The target was a DUF6841 domain-containing protein from Actinomycetota, or possibly a single domain of it. Its binding site combined a helix face, strands rich in hydrophobic side chains, and loops carrying both acidic and basic residues.

Target sequence: MDGIQVSRWFAEYLDAFAACGRGESDTITLLDFYAVPLLVTTDDGSYALTTADRVVATIQQQVDEMRATSYGRSEIKAEKVTVLNATSAFYEATIARQRADGREIARLTATYLVTDGKDGRRIALLAVHGRP

The binder was a nanobody of 119 residues, with most of its starting contacts in the third binding loop, CDR3.

Starting sequence: QVQLVESGGGLVQPGGSLRLSCAASGFTVSDASMYWVRQAPGKGPEWLSHMKRGGNKTKYTDSVKGRFTISRDNAKNTLYLQMNSLKPDDTAVYYCVARSISLFGFEYWGQGTQVTVSS

Computed backbone of the complex, before any changes:
């Protein structure tokens, strides 16, 4: 696994997500970027999404929020890649969502576990960074 | 459409009080973790207070604890910040922030309201 290739793959993932957020693609097209099971951790708890349907339903909530805000694009404000072994890397990023008019409306700082498995490259874990 | 609109800022004398409001639309305010954040000129954001989703649990940073009170009116879908004993160091733009209940947890920010504490 190559850190530059992981960064490029993550940018492809964000672009695919952005197309869904603008209403240009169906949310199902994002499923192949995620592992099943997918682990999500936040300040509020840990959640295991153990079926493809639950992963899609969770992604759909995000896409619906983006469509409700006149979402335009995402920008990676900061990134750090840590290659862990031949099949996995941590991708840490601060991501800003912008409206079509360029106004920033939302921000996330998170760590993703990116894995190479039999079905290809996937996000297997998302950890949302907490606030004080 | 998800939107947060702050109001209630203005100019106030040291020792005075203000109440900030944050009107939320496009989501139910009790379903989100809600925050007040301020940013003074030339400084980074300071996370002042947090009201956890689903309940009334609150947290405050030390610089405002005992002076500021976060509250929520679910019927009006509105978050409040009561600010008492204001000091010149409280001068900043104050933002309402919602962390989405969706598991990817994006933070949505309002436009901000200016608070100026000056003689």
């Amino acid at each position: 696994m190559d850190g530059i290739q992981v960064s490029r793959w993550f940018a492809e993932y964000l672009d695919a997500f952005a197309a869904c957020g603008r209403g240009e693609s169906d949310t199902i097209t994002l499923l192949d970027f995620y592992a099943v099971p997918l682990l999500v951790t936040t300040d509020d708890g840990s959640y295991a999404l153990t079926t493809a349907d639950r992963v899609v339903a969770t992604i759909q909530q995000q896409v619906d929020e983006m469509r409700a805000t006149s979402y335009g694009r995402s920008e990676i404000k900061a990134e750090k890649v840590t290659v862990l072994n031949a099949t996995s890397a941590f991708y840490e990023a601060t991501i800003a969502r912008q409206r079509a008019d360029g106004r920033e409306i939302a921000r996330l700082t998170a760590t993703y576990l990116v894995t190479d498995g039999k079905d290809g490259r996937r996000i297997a874990l998302l950890a949302v960074h907490g606030r004080p | 459409q998800v939107q947060l609109v702050e109001s209630g800022g203005g100019l106030v004398q040291p020792g005075g009080s203000l109440r900030l409001s944050c009107a939320a639309s496009g989501f139910t305010v009790s379903d989100a973790s809600m925050y007040w954040v301020r940013q003074a000129p030339g400084k980074g954001p300071e996370w002042l207070s947090h009201m956890k989703r689903g309940g009334n649990k609150t947290k405050y940073t030390d610089s405002v604890k005992g002076r500021f009170t976060i509250s929520r009116d679910n019927a009006k879908n509105t978050l409040y910040l009561q600010m008492n004993s204001l000091k010149p160091d409280d001068t900043a733009v104050y933002y309402c922030v919602a962390r989405s209940i969706s598991l990817f947890g994006f933070e949505y920010w309002g436009q901000g309201t200016q608070v100026t504490v000056s003689s």

Residues are numbered sequentially along each chain, without an antibody numbering scheme. All structures and binding effects here are computed guesses, and none was measured.

## Trial 1: Glu107Ile and Tyr108Trp

Both replacements fell in CDR3. Binder Glu107 had formed a salt bridge with target Arg131 and a backbone hydrogen bond with target Arg107. Binder Tyr108 had hydrogen-bonded to target Glu65 and rested against Ala106.

As a result of the pair, much predicted affinity was lost. The variant had no reliable pose. Isoleucine cannot form a salt bridge and tryptophan lacks tyrosine's hydroxyl, so either could have been responsible.

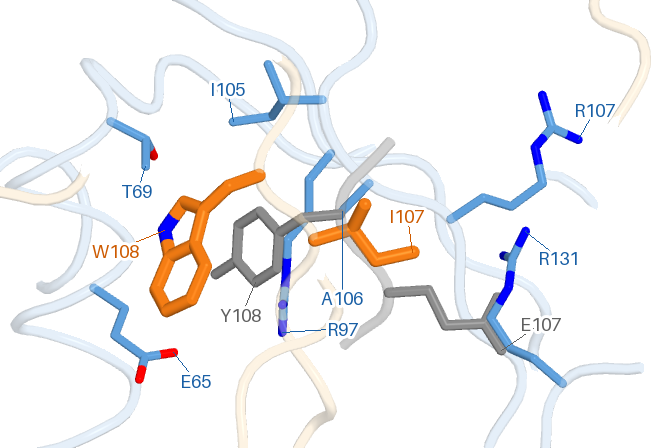
Glu107Ile and Tyr108Trp near target Glu65, Ala106, Arg107 and Arg131, with old side chains gray, new ones orange and target residues blue. Each close-up shows one of several predicted models, with close polar atoms joined by dashes; the text goes by what most predictions agree on, which may be fewer bonds.

## Trial 2: Gly105Ile and Glu107Asp

Binder Gly105, in CDR3, had only grazed target Leu108 and Val128. It became isoleucine, while Glu107, the partner of target Arg131, was shortened to aspartate.

I'd call this pair a loser for predicted binding. No dependable pose emerged. Aspartate kept the charge but may have lacked the reach, or the branched isoleucine may have strained the loop.

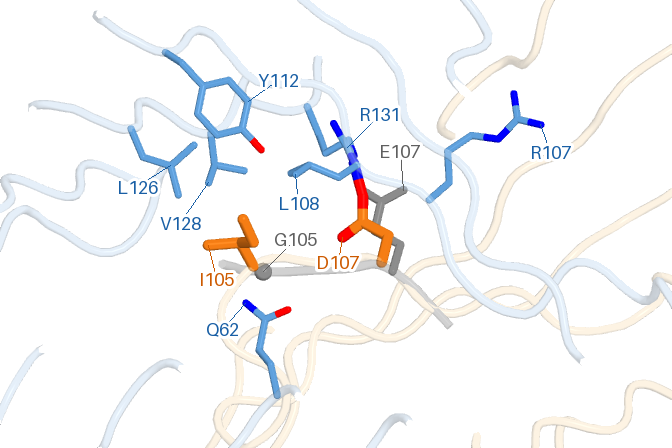
Gly105Ile and Glu107Asp with target Arg107, Leu108, Val128 and Arg131.

## Trial 3: Leu103Phe and Glu107Leu

Binder Leu103, in CDR3, had nestled against target Val40, Tyr47, Leu49 and Thr58. Its replacement came with a leucine in place of the salt-bridging Glu107.

The prediction: a much worse binder. Its placement was uncertain. Losing the acid beside target Arg131 was a plausible cause, though the bulkier phenylalanine could also have crowded its neighbors.

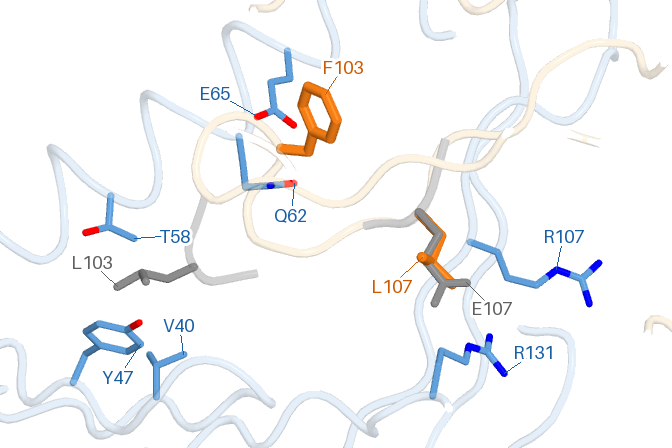
Leu103Phe and Glu107Leu laid onto the earlier pose, with target Val40, Tyr47, Thr58 and Arg131.

## Trial 4: Ser100Pro and Phe106Tyr

In CDR3, binder Ser100 had brushed target Gln62 and Glu65. Binder Phe106 had lain against target Ile95, Arg97, Ala106, Arg107 and Leu108.

Computed scoring placed this variant far above the running best, and both replacements were carried forward. Pro100 made no consistent target contact, and Tyr106 kept the old partners except Ile95. Elsewhere, binder Arg99, Phe104 and Glu107 gained packing against target Arg131, Thr58 and Arg107, respectively. Proline may have stiffened the loop in a useful shape, and tyrosine's hydroxyl may have suited the arginine-lined surroundings, but their contributions could not be separated.

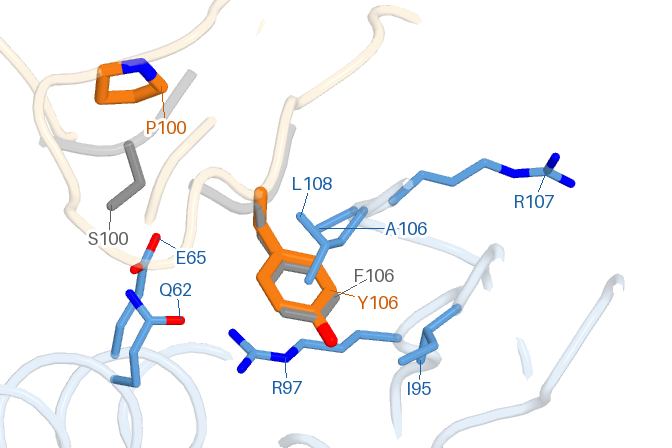
Ser100Pro and Phe106Tyr with target Gln62, Glu65, Arg97, Arg107 and Leu108.

## Trial 5: Phe104Asp and Glu107Trp

Binder Phe104, in CDR3, had sat among target Tyr34, Thr58, Ile59, Gln62 and Leu126. Binder Glu107 had still been paired with target Arg131 and Arg107.

The variant's predicted grip on the target loosened sharply. It could not be placed with confidence. Putting a charge into a largely hydrophobic pocket while removing a salt bridge probably cost it at both spots.

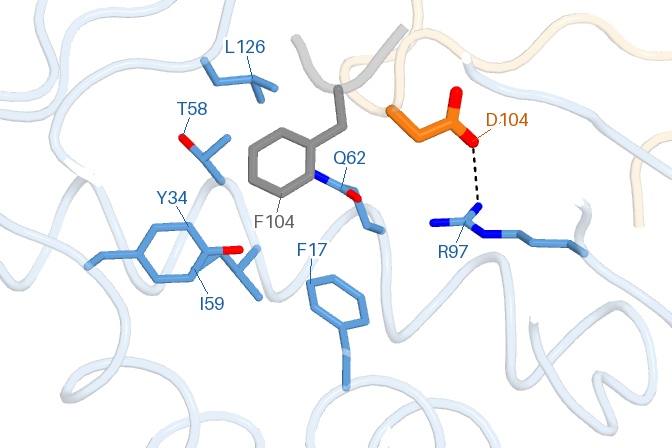
Phe104Asp with target Tyr34, Thr58, Ile59, Gln62 and Leu126.

## Trial 6: Phe104Ile and Tyr106Glu

This trial replaced two CDR3 rings: Phe104, in the pocket by target Leu126, and Tyr106, which had covered target Arg97, Ala106, Arg107 and Leu108.

The variant probably bound far worse, according to the prediction. No trustworthy pose was found. Isoleucine preserved hydrophobicity and glutamate might have attracted the arginines, but neither offered a broad, flat packing surface.

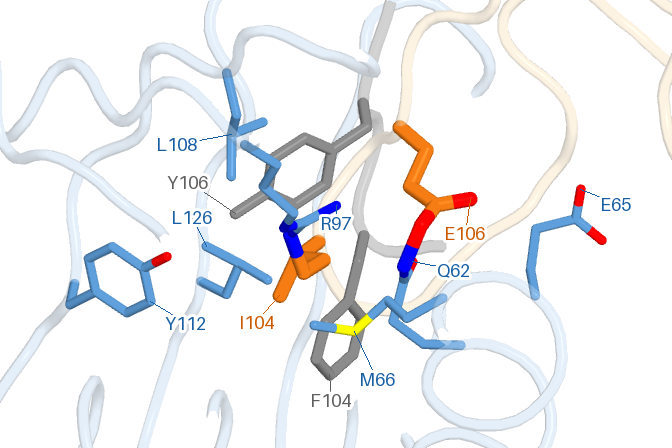
Phe104Ile and Tyr106Glu with target Gln62, Arg97, Leu108 and Leu126.

## Trial 7: Arg53Lys and Tyr106Arg

Binder Arg53, in CDR2, had made only glancing contact with target Asp44 in the running best. Binder Tyr106 had packed between target Arg97 and Arg107.

With these replacements, predicted affinity fell steeply. The pose was unresolved. Lysine was a conservative swap, so suspicion fell more on the new arginine, which brought positive charge to an already positive patch.

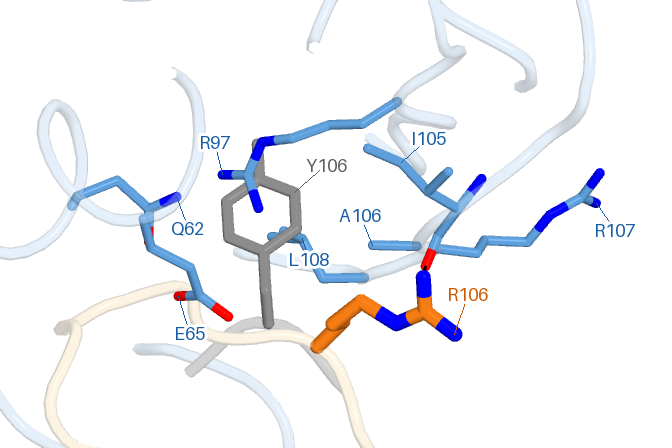
Tyr106Arg with target Arg97, Ala106, Arg107 and Leu108.

## Trial 8: Arg99Asp and Glu107Ile

Binder Arg99, in CDR3, had formed a salt bridge with target Asp43 and a hydrogen bond to the His129 backbone. It had also pressed against the like-charged target Arg131, the partner of binder Glu107.

I'd call this combination a heavy loser in predicted binding. It yielded no convincing pose. Both salt bridges were given up, and the new aspartate may have repelled target Asp43.

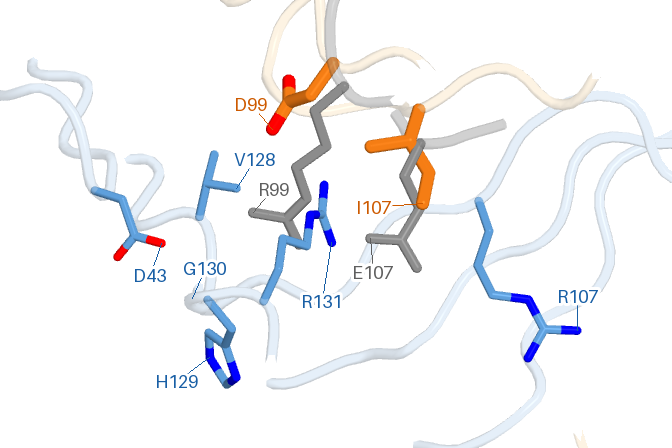
Arg99Asp and Glu107Ile with target Asp43, Arg107, His129 and Arg131.

## Trial 9: Tyr35Leu and Phe104Leu

Binder Tyr35, in CDR1, had leaned on target Arg131, while Phe104 had occupied the pocket lined by target Tyr34, Ile59 and Leu126.

Two leucines: a far worse binder, as modelled. Where it would sit remained unclear. Leucine may have filled the pocket less fully than phenylalanine, although the change at position 35 could have contributed.

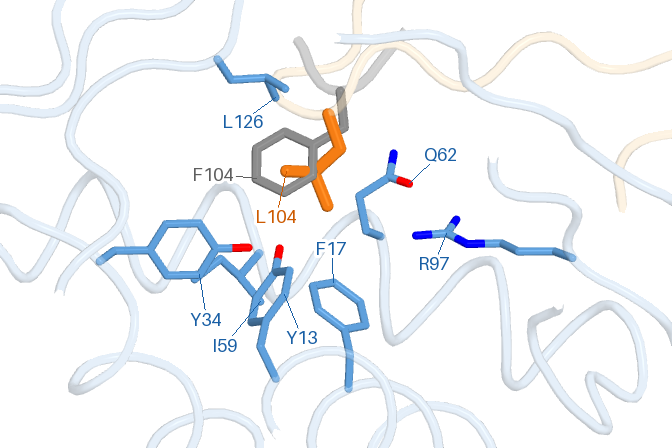
Phe104Leu with target Phe17, Tyr34, Ile59 and Leu126.

## Trial 10: Gly105Tyr and Tyr106Val

Binder Gly105 had skimmed target Arg107, Leu108 and Val128, and its neighbor Tyr106 had packed from target Arg97 across to Leu108. Together, the replacements moved the ring back one position.

Computed scoring put the variant well below the running best. No pose was credible. Valine was probably too small to stand in for Tyr106, which left the merit of a ring at 105 untested on its own.

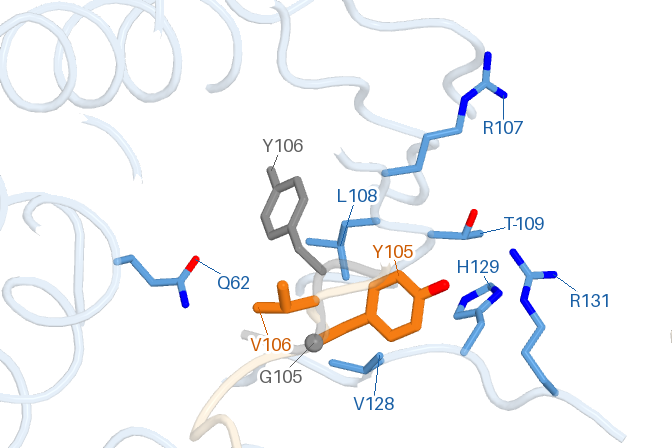
Gly105Tyr and Tyr106Val laid onto the earlier pose, with target Arg107, Leu108 and Val128.

## Trial 11: His50Asp and Phe104Tyr

Binder His50, in CDR2, had scarcely reached target Pro132. It became aspartate, while Phe104, beside target Tyr34, Ile59 and Leu126, gained a hydroxyl.

The modelled grip loosened greatly. Asp50 had no lasting target contact, and Tyr104 lay against target Val40, Tyr47 and Thr58, away from most of its former partners. Binder Val2 and Leu103 picked up target Glu65, but contacts with target Gln62, Arg131 and Pro132 were lost. The pocket may have rejected the hydroxyl, or Asp50 may have been unwelcome near the target's acidic loop.

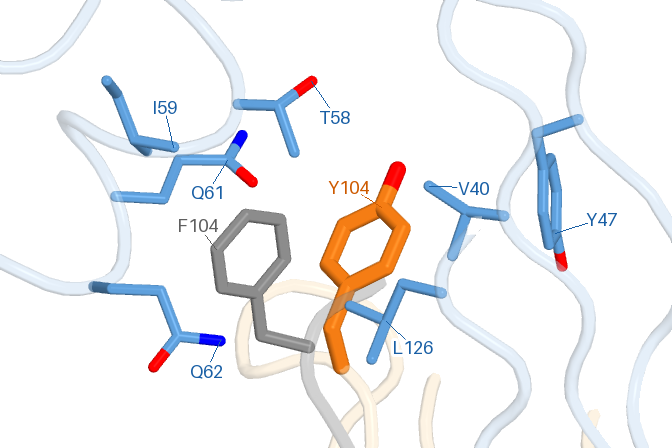
Phe104Tyr with target Val40, Tyr47, Thr58 and Leu126.

## Trial 12: Phe104Lys and Tyr108Leu

Binder Phe104 had filled its pocket by target Leu126. Binder Tyr108 had hydrogen-bonded to target Glu65 and packed against both it and Ala106.

This variant was predicted to bind worse. The pose shifted, with Lys104 hydrogen-bonding to target Gln61 and Leu108 keeping only Ala106. Binder Tyr106 gained a hydrogen bond to target Arg97, but contacts with target Tyr47, Gln62 and Thr69 were lost elsewhere. The new polar bonds apparently did not repay the lost packing.

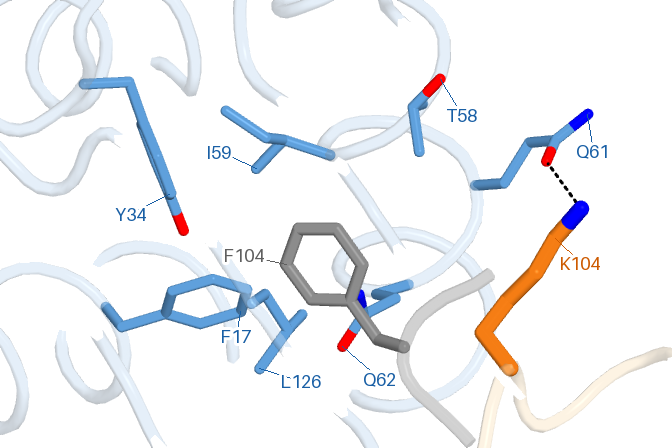
Phe104Lys with target Tyr34, Ile59, Gln61 and Leu126.

## Trial 13: Tyr35Arg and Leu103Ser

Binder Tyr35 had rested on target Arg131, and binder Leu103 on target Tyr47 and Thr58.

As a result of these replacements, predicted affinity was gained, and both joined the running best. Arg35 kept the packing on target Arg131 and added a salt bridge to Asp43, while Ser103 just grazed target Gln62. Binder Ser33 gained a hydrogen bond to target Asp44, and Val2 reached target Glu65. Binder Arg99 let go of target His129 and Arg131. Better pairing with the acidic loop was a likely reason, though serine's share was unknown.

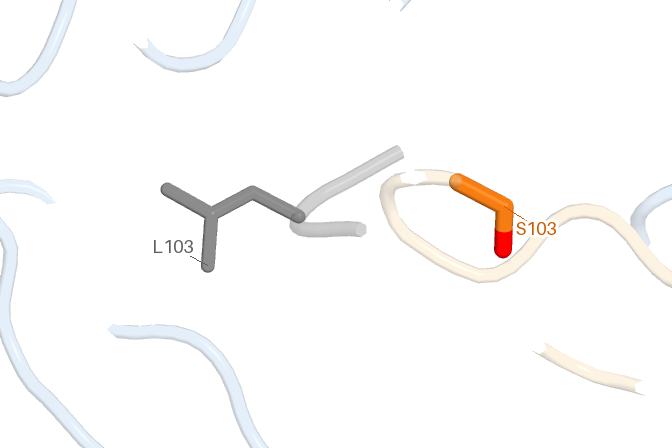
Leu103Ser, with the old binder laid onto the new pose and no target residue close enough to draw.

## Trial 14: Gly105Leu and Tyr108Glu

Binder Gly105 had lightly touched target Arg107, Leu108 and Val128. Binder Tyr108 by now lay against target Ile105 and Ala106.

I'd call the pair a major loser for expected binding. No firm pose appeared. Glutamate traded a packing ring for a negative charge near target Glu65, and leucine may have fitted poorly too.

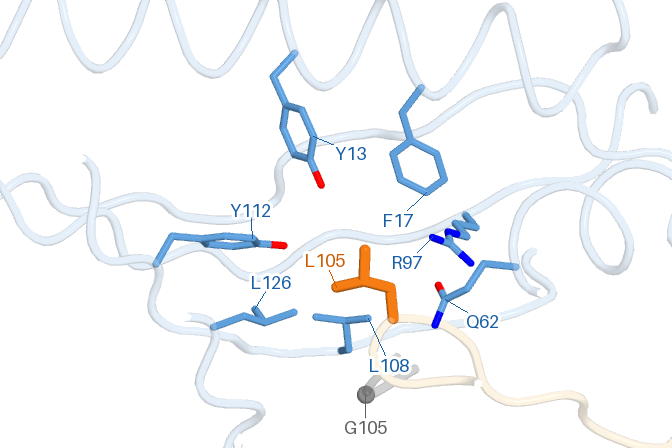
Gly105Leu with target Phe17, Leu108, Tyr112 and Leu126.

## Trial 15: Lys52Tyr and Gly105Phe

Binder Lys52, in CDR2, had been at the fringe of target Asp43 and Asp44. Gly105 had likewise made little contact with target Arg107, Leu108 and Val128.

The computed verdict: a better binder, and the new running best. Tyr52 packed against target Asp44, and Phe105 spread over target Val40, Thr42, Tyr47 and Val128. Binder His50 gained a hydrogen bond to target Asp44. Binder Arg99 gave up a salt bridge to that residue and returned to target His129 and Arg131, while Phe104 lost target Tyr34 and Leu38. The two new rings probably covered surface that had been underused.

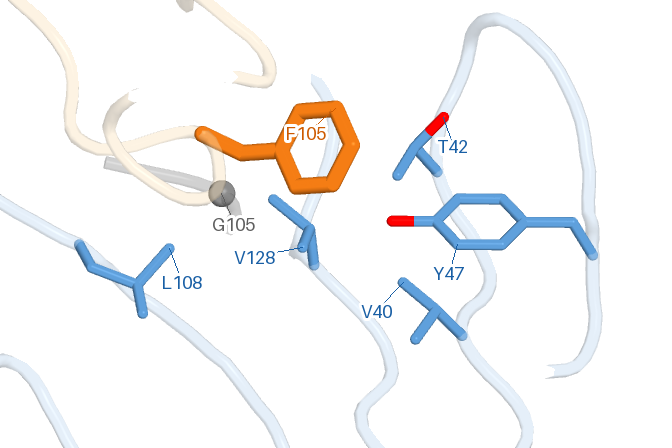
Gly105Phe with target Val40, Thr42, Tyr47 and Val128.

## Trial 16: Ile101Val and Phe105Leu

Binder Ile101, in CDR3, had made marginal contact with target Tyr47. Binder Phe105 had covered target Val40, Thr42, Tyr47 and Val128.

Computed scoring left this variant far below the running best. Val101 brushed target Gln61, and Leu105 turned toward target Leu108 and Leu126, keeping only Val128 of the old partners. Binder Arg99 lost its hydrogen bond to target His129. Leucine seemed unable to span the patch the ring had covered, though valine may also have altered the loop.

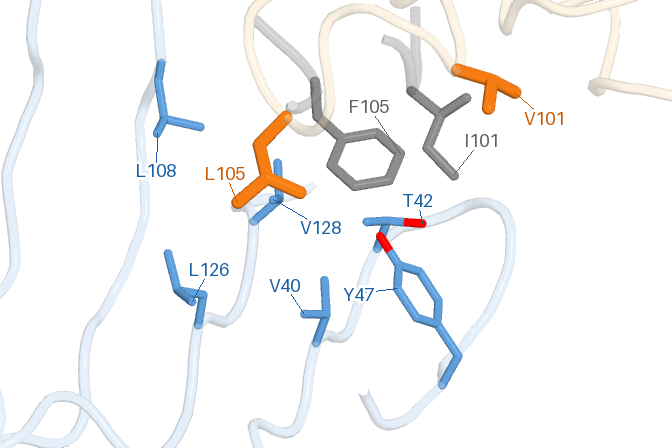
Ile101Val and Phe105Leu with target Val40, Tyr47, Leu108, Leu126 and Val128.

## What the predictions favored

The best design came from trial 15 and carried Tyr35Arg, Lys52Tyr, Ser100Pro, Leu103Ser, Gly105Phe and Phe106Tyr. It was predicted to bind far better than the start, with a confidently modelled interface.

Final sequence: QVQLVESGGGLVQPGGSLRLSCAASGFTVSDASMRWVRQAPGKGPEWLSHMYRGGNKTKYTDSVKGRFTISRDNAKNTLYLQMNSLKPDDTAVYYCVARPISSFFYEYWGQGTQVTVSS

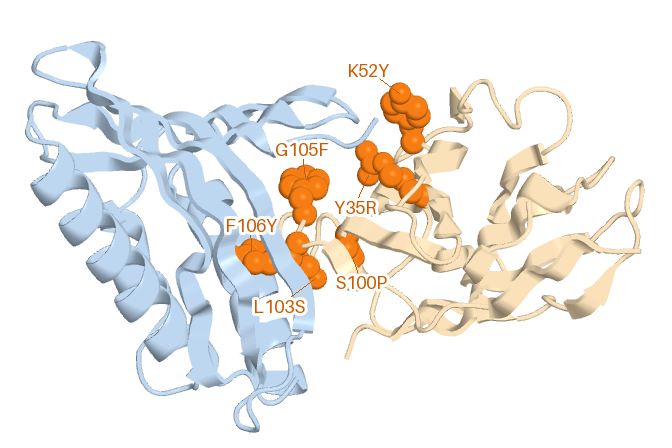
The final complex, with the target pale blue, the binder pale orange and side chains that differ from the start as orange spheres.

Because replacements always came in pairs, each single-position preference remained an inference. The predictions favored a run of CDR3 rings: Phe104 against target Val40, Thr58, Gln62 and Leu126; Phe105 across the Val40, Tyr47 and Val128 patch; Tyr106 between target Arg97 and Arg107; and Tyr108 on target Ile105 and Ala106.

Around this core, they favored complementary charges, with binder Glu107 meeting target Arg131 and binder Arg35 meeting target Asp43. Binder Arg99 held the target's His129 backbone, while Ser33, His50, Tyr52 and Arg53 surrounded target Asp44. Proline at binder position 100 and a small serine at 103 suited this arrangement.

The changes to avoid, on these predictions, were swapping the CDR3 rings for aliphatic or charged side chains, adding a hydroxyl at 104, replacing Glu107 even with aspartate, and bringing acids toward the target's Asp43 and Asp44.